Mutational analysis of a minibinder against a PIN domain-containing protein

The target was a PIN domain-containing protein from the Terrabacteria group.

Target sequence: MSASRTLVFDTSPLCHFARSDWLGVLKAVVGERAAVIPDVVAFELRNLASNDDRIGAVLRAPWIEHRELRNPQELAAFAQFSARLVRRNRNRGEAGVLALARTLPGIAVVDDAAGRRAARDYSIEYCPTLRLLCEAIRTGLLTVPLVSALADDLLINEYRLPFAPGGFEKWAREHGMLE

Starting binder sequence: HLTPEEEEDLGRMYANAIYNISELKEVEAKMGPGDKKLIAEAALLRKIISRYLSYFKENHPEVYEEVIKEL

The predicted pose of the binder on its target:
């Protein structure tokens, strides 16, 4: 299939790339693919941006499409994922992401364990942020030293990664991510 | 006939819809002119409630009728 795959982003990856000043590299990694966020994610980003101007860069990014959930398939998917994920309106973002990933279709960019588990349980294609970065290394867009520095900046800004600062390359090799 | 899993999911959908209606009432009771954050939250809650109502009207009309009573 030669068509570009649509990436549907959760709040957390976008927020952390913006806070660490790496949003421009994320745009490069997305490349020619469409990048989409559901309205529930856009709402979360607006709230965060009121207290952190760096997150406002996500809202101003013309390469990120804001998508309303409207058609019957989107509504049914949102209701279903909300039944499994949403409690007291927590995790609405993830429910919206999975609903769009199912119906576009697209690839859910989710890093949280609950979101990944839900994607697996419902056979939604998903791609953690580290996998996107490793893909970019494999294709020659990024280098191991660059992604290592990026990952360290994410860690400094409290993004949860499966390694300590300086640990990206060892982790990536141990998991076969660079080949 | 709904499976037990489908019944549980429907029950949670109903509970989520009712929670959104209750939260909208609370937000609107607190909100005044110029409360941009609360106004945006109310708009999102109305949107989410509308999504649940559209889903229920199409797929579970008896649930739709129960939810509309809470508006």
């Amino acid at each position: 299939m030669s068509a570009s795959r649509t990436l549907v982003f959760d709040t957390s990856p976008l927020c952390h790339f913006a806070r660490s000043d790496w949003l421009g590299v994320l745009k490069a990694v997305v490349g020619e693919r469409a990048a989409v966020i559901p309205d529930v994610v856009a709402f979360e980003l607006r709230n965060l941006a009121s207290n952190d101007d760096r997150i406002g860069a996500v809202l101003r990014a013309p390469w990120i499409e804001h998508r309303e959930l409207r058609n019957p398939q989107e509504l049914a998917a949102f209701a279903q994922f909300s039944a499994r994920l949403v409690r007291r309106n927590r995790n609405r973002g993830e429910a919206g992401v999975l609903a769009l990933a199912r119906t576009l279709p697209g690839i859910a960019v989710v890093d949280d364990a609950a979101g990944r588990r839900a994607a697996r349980d419902y056979s939604i294609e998903y791609c953690p942020t580290l996998r996107l970065l490793c893909e970019a290394i494999r294709t020659g867009l990024l280098t191991v030293p660059l992604v290592s520095a990026l990952a360290d900046d994410l860690l400094i800004n409290e993004y949860r990664l499966p390694f300590a600062p300086g640990g990206f390359e060892k982790w990536a090799r141990e998991h076969g991510m660079l080949e | 006939h709904l499976t037990p899993e489908e019944e549980e999911d429907l029950g949670r959908m109903y509970a989520n819809a009712i929670y959104n209606i209750s939260e909208l009432k609370e937000v609107e009771a607190k909100m005044g002119p110029g409360d941009k954050k609360l106004i945006a939250e109310a708009a999102l809650l109305r949107k989410i409630i509308s999504r649940y109502l559209s889903y229920f009207k199409e797929n579970h009309p008896e649930v739709y009728e129960e939810v509309i009573k809470e508006l």

All structures and binding outcomes described here were computed rather than measured.

1. Compared with the starting design, L44F held a large advantage in predicted binding. The binder's Leu44 had rested against target Phe43, whereas Phe44 also reached Val40 and Arg92, suggesting that the broad aromatic ring covered this patch more fully. Although binder Lys47 lost its salt bridge to target Glu68, the variant became the parent sequence.

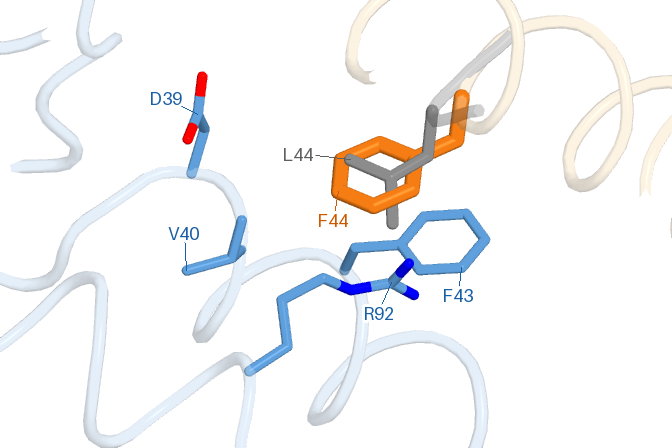
L44F beside target Val40, Phe43 and Arg92, with the old side chain in gray, the new one in orange and target residues in blue. The close-ups each come from a single predicted structure, whose polar contacts are dashed; some don't hold up in repeat predictions, and the text doesn't count them.

2. E5M was predicted to be neutral for binding. Binder Glu5 had only grazed target Arg84, and methionine settled against it, but this peripheral contact apparently added little. The parent sequence was kept.

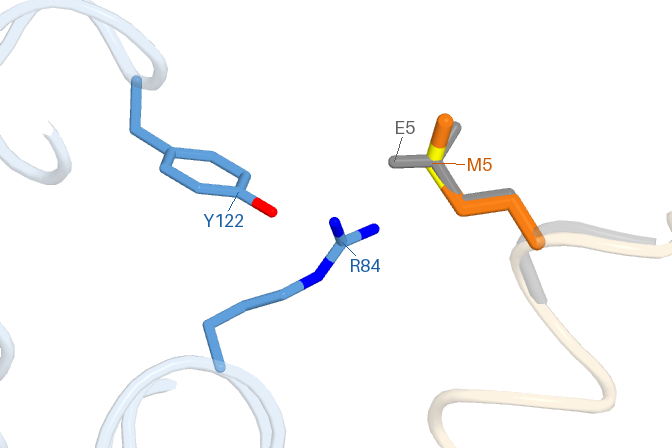
E5M with target Arg84 and Tyr122.

3. Predicted binding deteriorated after K47D, which was discarded. Binder Lys47 had lain at the fringe of target Asp39 and Glu68. Aspartate formed a salt bridge with target Arg70 but brought negative charge close to Asp39, a repulsion that probably outweighed the new pairing.

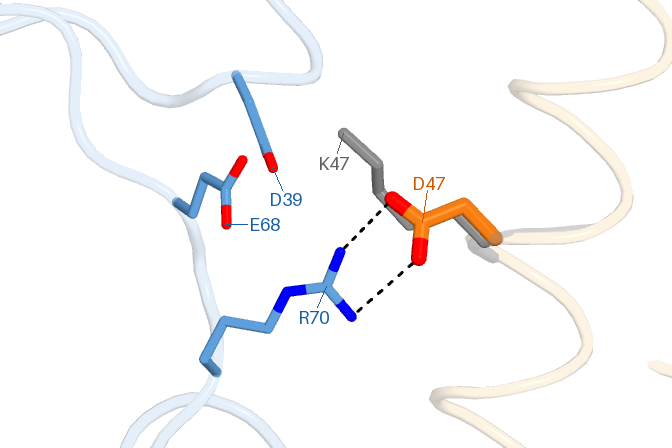
K47D with target Asp39, Glu68 and Arg70.

4. R12W+I48K+R51I outperformed the parent sequence in predicted binding and replaced it. The binder shifted on the target. Its Arg12 had sat near the like-charged target Arg87, whereas Trp12 lay across Ala79, Gln80 and Ala83, whose small alanines leave room for a ring. Lys48, replacing a loosely engaged isoleucine, took over from Arg51 the salt bridge to target Asp39, while Ile51 packed against target Glu68, Arg70 and Leu75. No mutation could be credited individually.

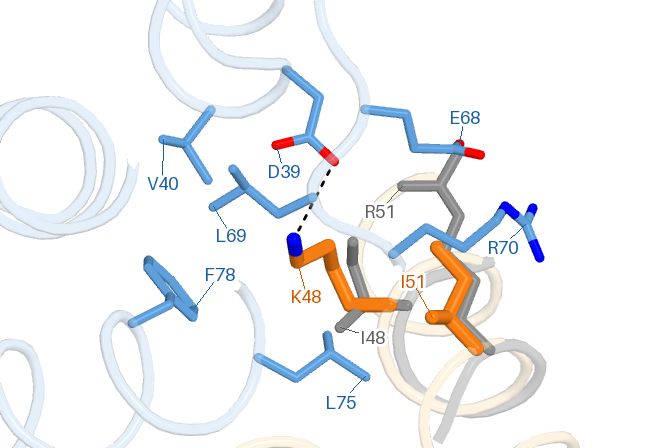
R51I and I48K with target Asp39, Glu68, Arg70 and Leu75, the old binder superimposed on the new pose.

5. W12Y+N20F+I68V was judged neutral for predicted binding and was not retained. Binder Tyr12 preserved the tryptophan's contacts, Phe20 reached target Phe78 and Arg92 where asparagine had made no stable contact, and position 68 stayed out of the interface. Binder Glu41 and Phe44 lost hold of Arg92, so gains and losses may have cancelled.

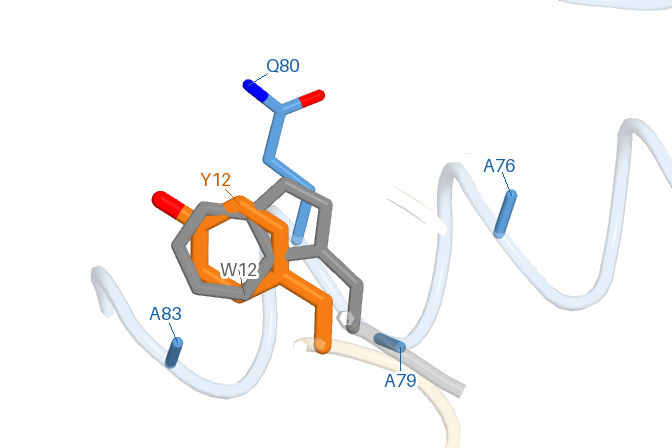
W12Y with target Ala79, Gln80 and Ala83.

6. Modelled binding weakened after N16T+K48R+I51V, and the parent sequence stood. Binder Thr16 touched target Ala79 as asparagine had, and Arg48 kept the bridge to Asp39 while adding a hydrogen bond to the backbone of target Leu69. However, the smaller Val51 no longer reached target Glu68, and binder Phe44 lost Arg92. Looser packing may have offset the added bond.

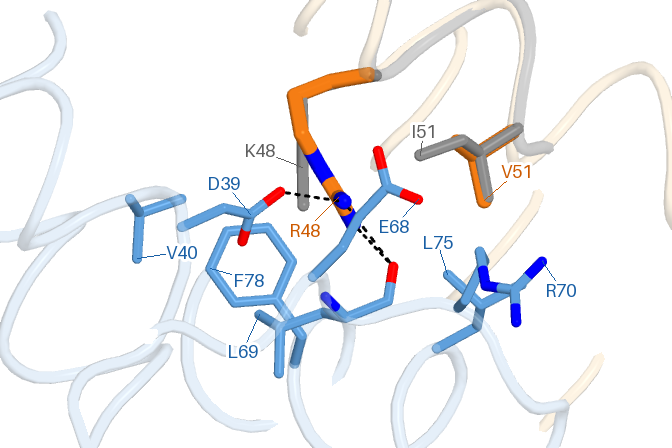
K48R and I51V with target Asp39, Glu68, Leu69, Arg70 and Leu75.

7. Between W12Y+K48L+I51R and the parent sequence, the predicted advantage lay with the parent. Binder Arg51 reclaimed target Asp39, and Leu48 met Phe78 and Arg92. The pose moved, with Tyr12 sliding toward target Arg87 and binder Met13 leaving Leu75 and Ala76. This partial return to the earlier arrangement suggested that the placement of the positive charge mattered.

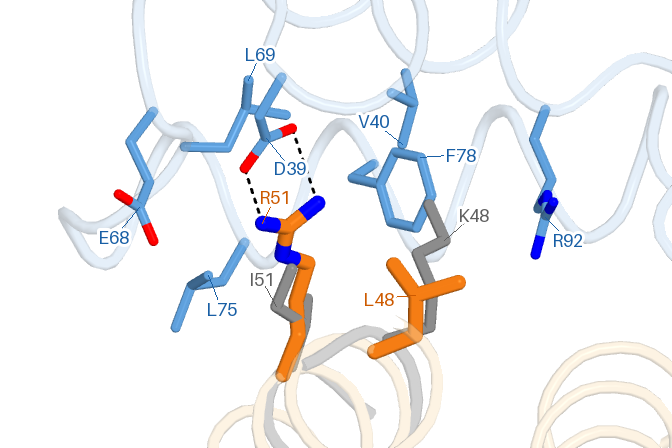
I51R and K48L with target Asp39, Leu75, Phe78 and Arg92, the old binder superimposed on the new pose.

8. K47Q+K48W+Y52H was predicted to be strongly destabilizing for binding and was dropped. The complex could not be modelled reliably, so the new contacts were unknown. The mutations removed the binder lysines paired with target Glu68 and Asp39, together with the tyrosine against Leu75, and any of these losses could have contributed.

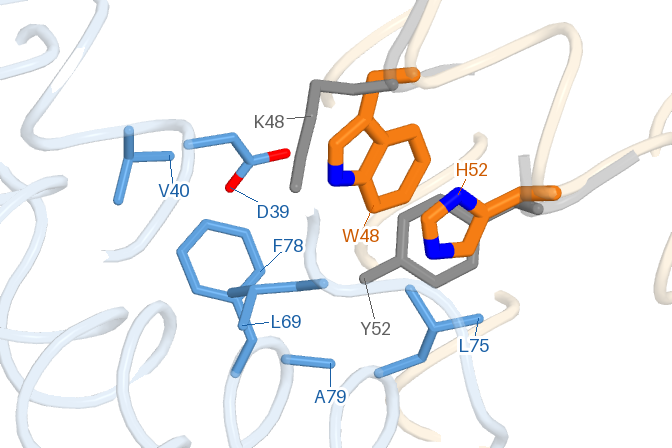
K48W and Y52H, superimposed on the parent's pose, with target Asp39, Leu75 and Phe78.

9. Predicted binding fell sharply after D9W+Y19A+K37R, which was also set aside. In the parent, binder Asp9 had touched target Ala76, Tyr19 had covered Val86, and Lys37 had merely brushed Asn47. Crowding at position 9 or loss of the ring at 19 was plausible, but no dependable pose emerged to distinguish them.

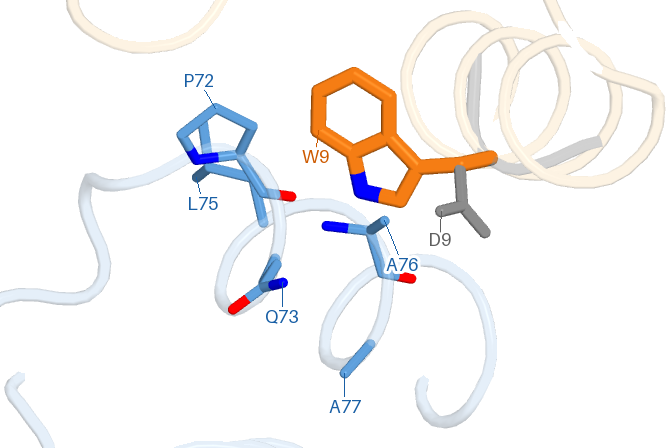
D9W, superimposed on the parent's pose, with target Pro72, Gln73 and Ala76.

10. D9N+N16K+E23R fell far behind the parent sequence in predicted binding, and its placement was uncertain. The original binder residues had contacted target Ala76, Ala79 and Asn89, respectively, the last through a hydrogen bond. Each mutation made the helix more positive, which may have suited this arginine-rich part of the target poorly. None was kept.

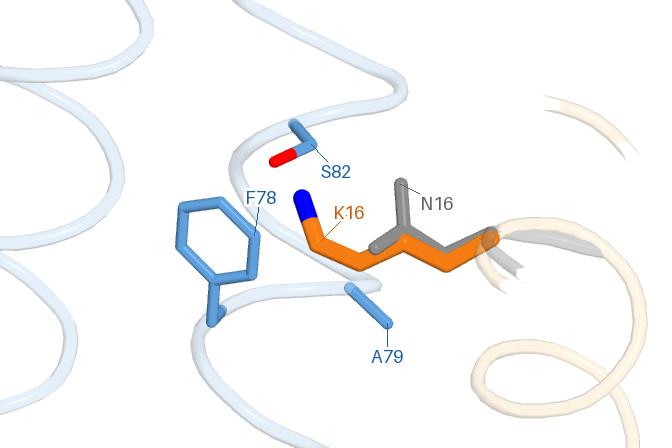
N16K, superimposed on the parent's pose, with target Phe78, Ala79 and Ser82.

11. N16L was computed to be neutral for binding and was not adopted in this round. Leucine kept the asparagine's contact with target Ala79 and extended to Phe78, a reasonable match for a nonpolar surface. The loss of binder Tyr19 from target Val86, and of Phe44 from Arg92, perhaps balanced this.

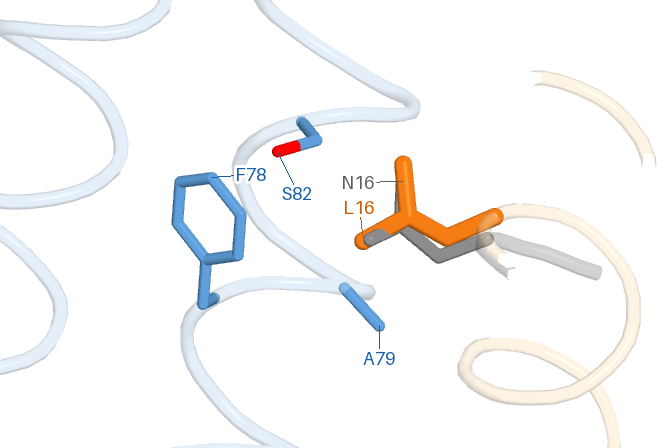
N16L with target Phe78, Ala79 and Ser82.

12. Modelled binding deteriorated greatly after W12V+F44M+I51D, leaving the parent sequence in place. No credible pose was obtained. The binder had given up its rings against target Ala79 and Phe43 and exchanged the isoleucine beside Glu68 and Leu75 for an acid, so the decline probably reflected lost hydrophobic packing, charge repulsion or both.

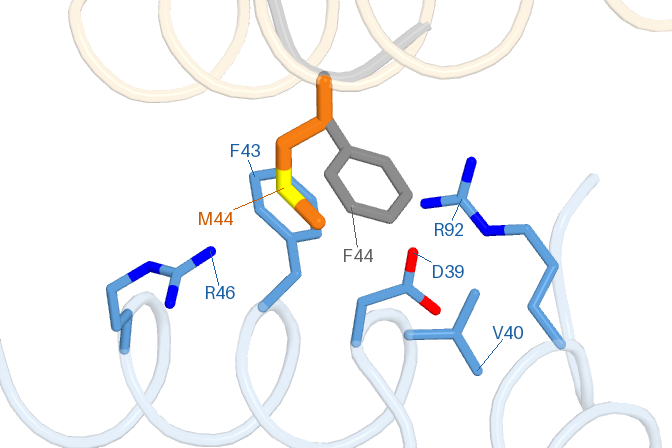
F44M, superimposed on the parent's pose, with target Val40, Phe43 and Arg92.

13. Against M13V+Y19V+I51D, the parent sequence held a large predicted advantage and was retained. Binder Val13 kept target Ala76 but lost Leu75, and Val19 lost the tyrosine's contact with Val86. Asp51 still touched Leu75 but sat near target Asp39. Shorter side chains and neighboring negative charges were both likely liabilities.

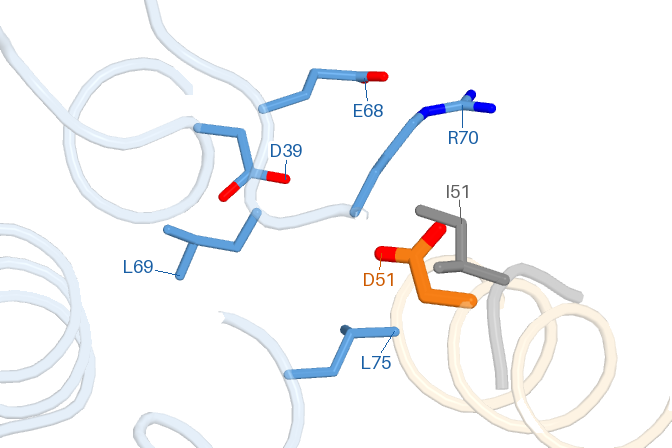
I51D with target Asp39, Glu68 and Leu75.

14. T3S+N16L+N20F was predicted to stabilize binding and became the parent sequence. Binder Leu16 spread from target Ala79 to Phe78 and Ser82, and Phe20, replacing an unengaged asparagine, also met Phe78. Binder Tyr52 gained a hydrogen bond to the backbone of target Leu75. Position 3 remained outside the interface. Since N16L alone and N20F in another combination had given no gain, the pair may have cooperated around Phe78, although an effect of T3S was not excluded.

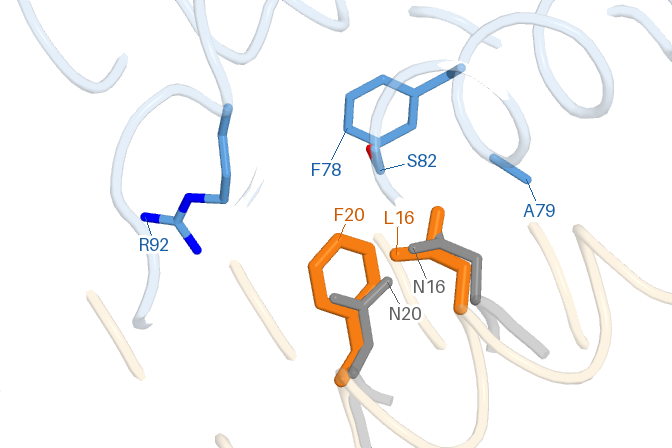
N16L and N20F with target Phe78, Ala79 and Ser82.

15. Predicted binding dropped steeply after M13I, which was rejected. Binder Met13 had spanned target Leu75, Ala76 and Ala79. Isoleucine missed Ala79, and the hydrogen bond from binder Tyr52 to Leu75 disappeared. As with valine earlier, a shorter, β-branched side chain seemed unable to follow the surface as flexible methionine did.

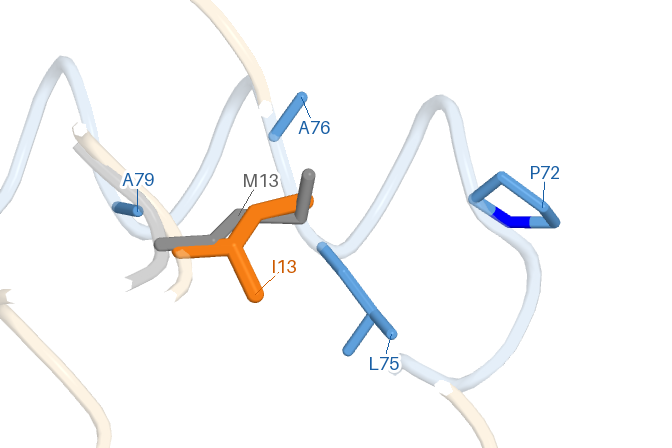
M13I with target Leu75, Ala76 and Ala79.

16. K47V lost to the parent sequence by a wide margin in predicted binding and was not kept. Valine could not reproduce the salt bridge from binder Lys47 to target Glu68, and no reliable pose remained. Together with K47D, this suggested a preference for a long, positive side chain here.

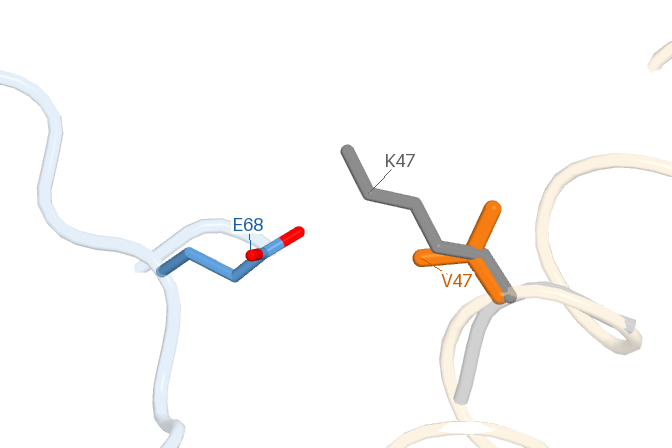
K47V, superimposed on the parent's pose, with target Glu68.

17. L16W was predicted to destabilize binding and was discarded. Tryptophan retained the leucine's contacts with target Phe78 and Ala79 but lost Ser82. Binder Met13 left Ala79 and Phe20 left Phe78, suggesting that the bulky indole displaced its neighbors.

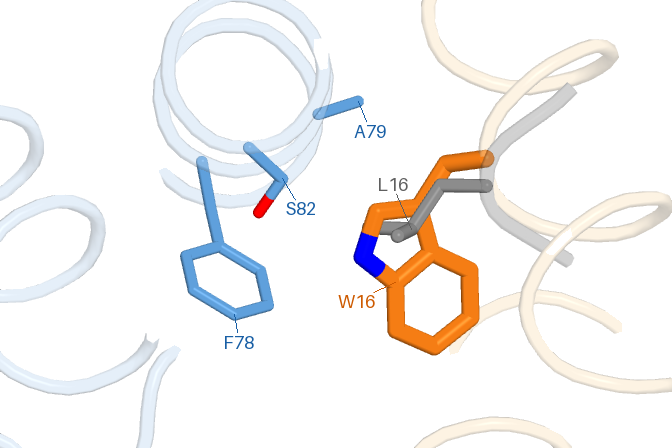
L16W with target Phe78, Ala79 and Ser82.

The best design was that of round 14, carrying T3S+R12W+N16L+N20F+L44F+I48K+R51I. Its interface was modelled with confidence, and its predicted binding far exceeded that of the starting design.

Final binder sequence: HLSPEEEEDLGWMYALAIYFISELKEVEAKMGPGDKKLIAEAAFLRKKISIYLSYFKENHPEVYEEVIKEL

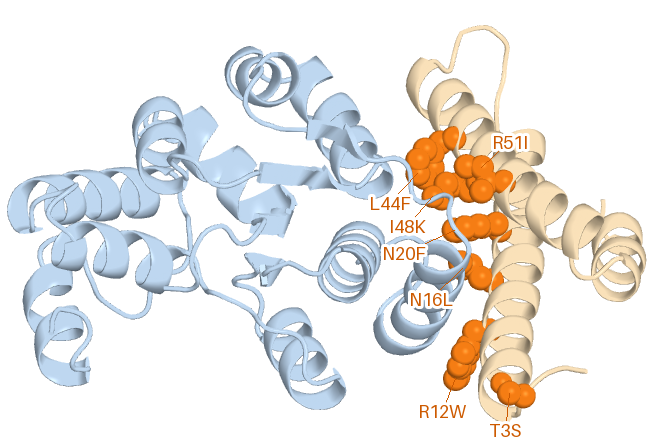
The final complex, with the target in pale blue, the binder in pale orange and side chains that differ from the start as orange spheres.

Overall, the predictions favored nonpolar coverage of the target helix from Leu75 to Ala83. On the binder's first helix, this meant an aromatic residue at 12, flexible methionine at 13, and leucine at 16 together with phenylalanine at 20, while Tyr19 and Glu23 held the target loop at Val86 and Asn89. On the second helix, they favored phenylalanine at 44 against target Val40 and Phe43, with Ile51, Tyr52 and Tyr55 around Leu75. Binder Lys47 and Lys48 complemented the acidic target residues Glu68 and Asp39. The support was most direct for positions 13, 44 and 47, where single mutations had large effects.

The predictions disfavored β-branched residues at binder position 13, tryptophan at 16, and aspartate or valine at 47. With less certainty, because these changes came only in combinations, they also argued against an acid at 51, moving the positive charge from 48 back to 51, and adding positive charge along the first helix.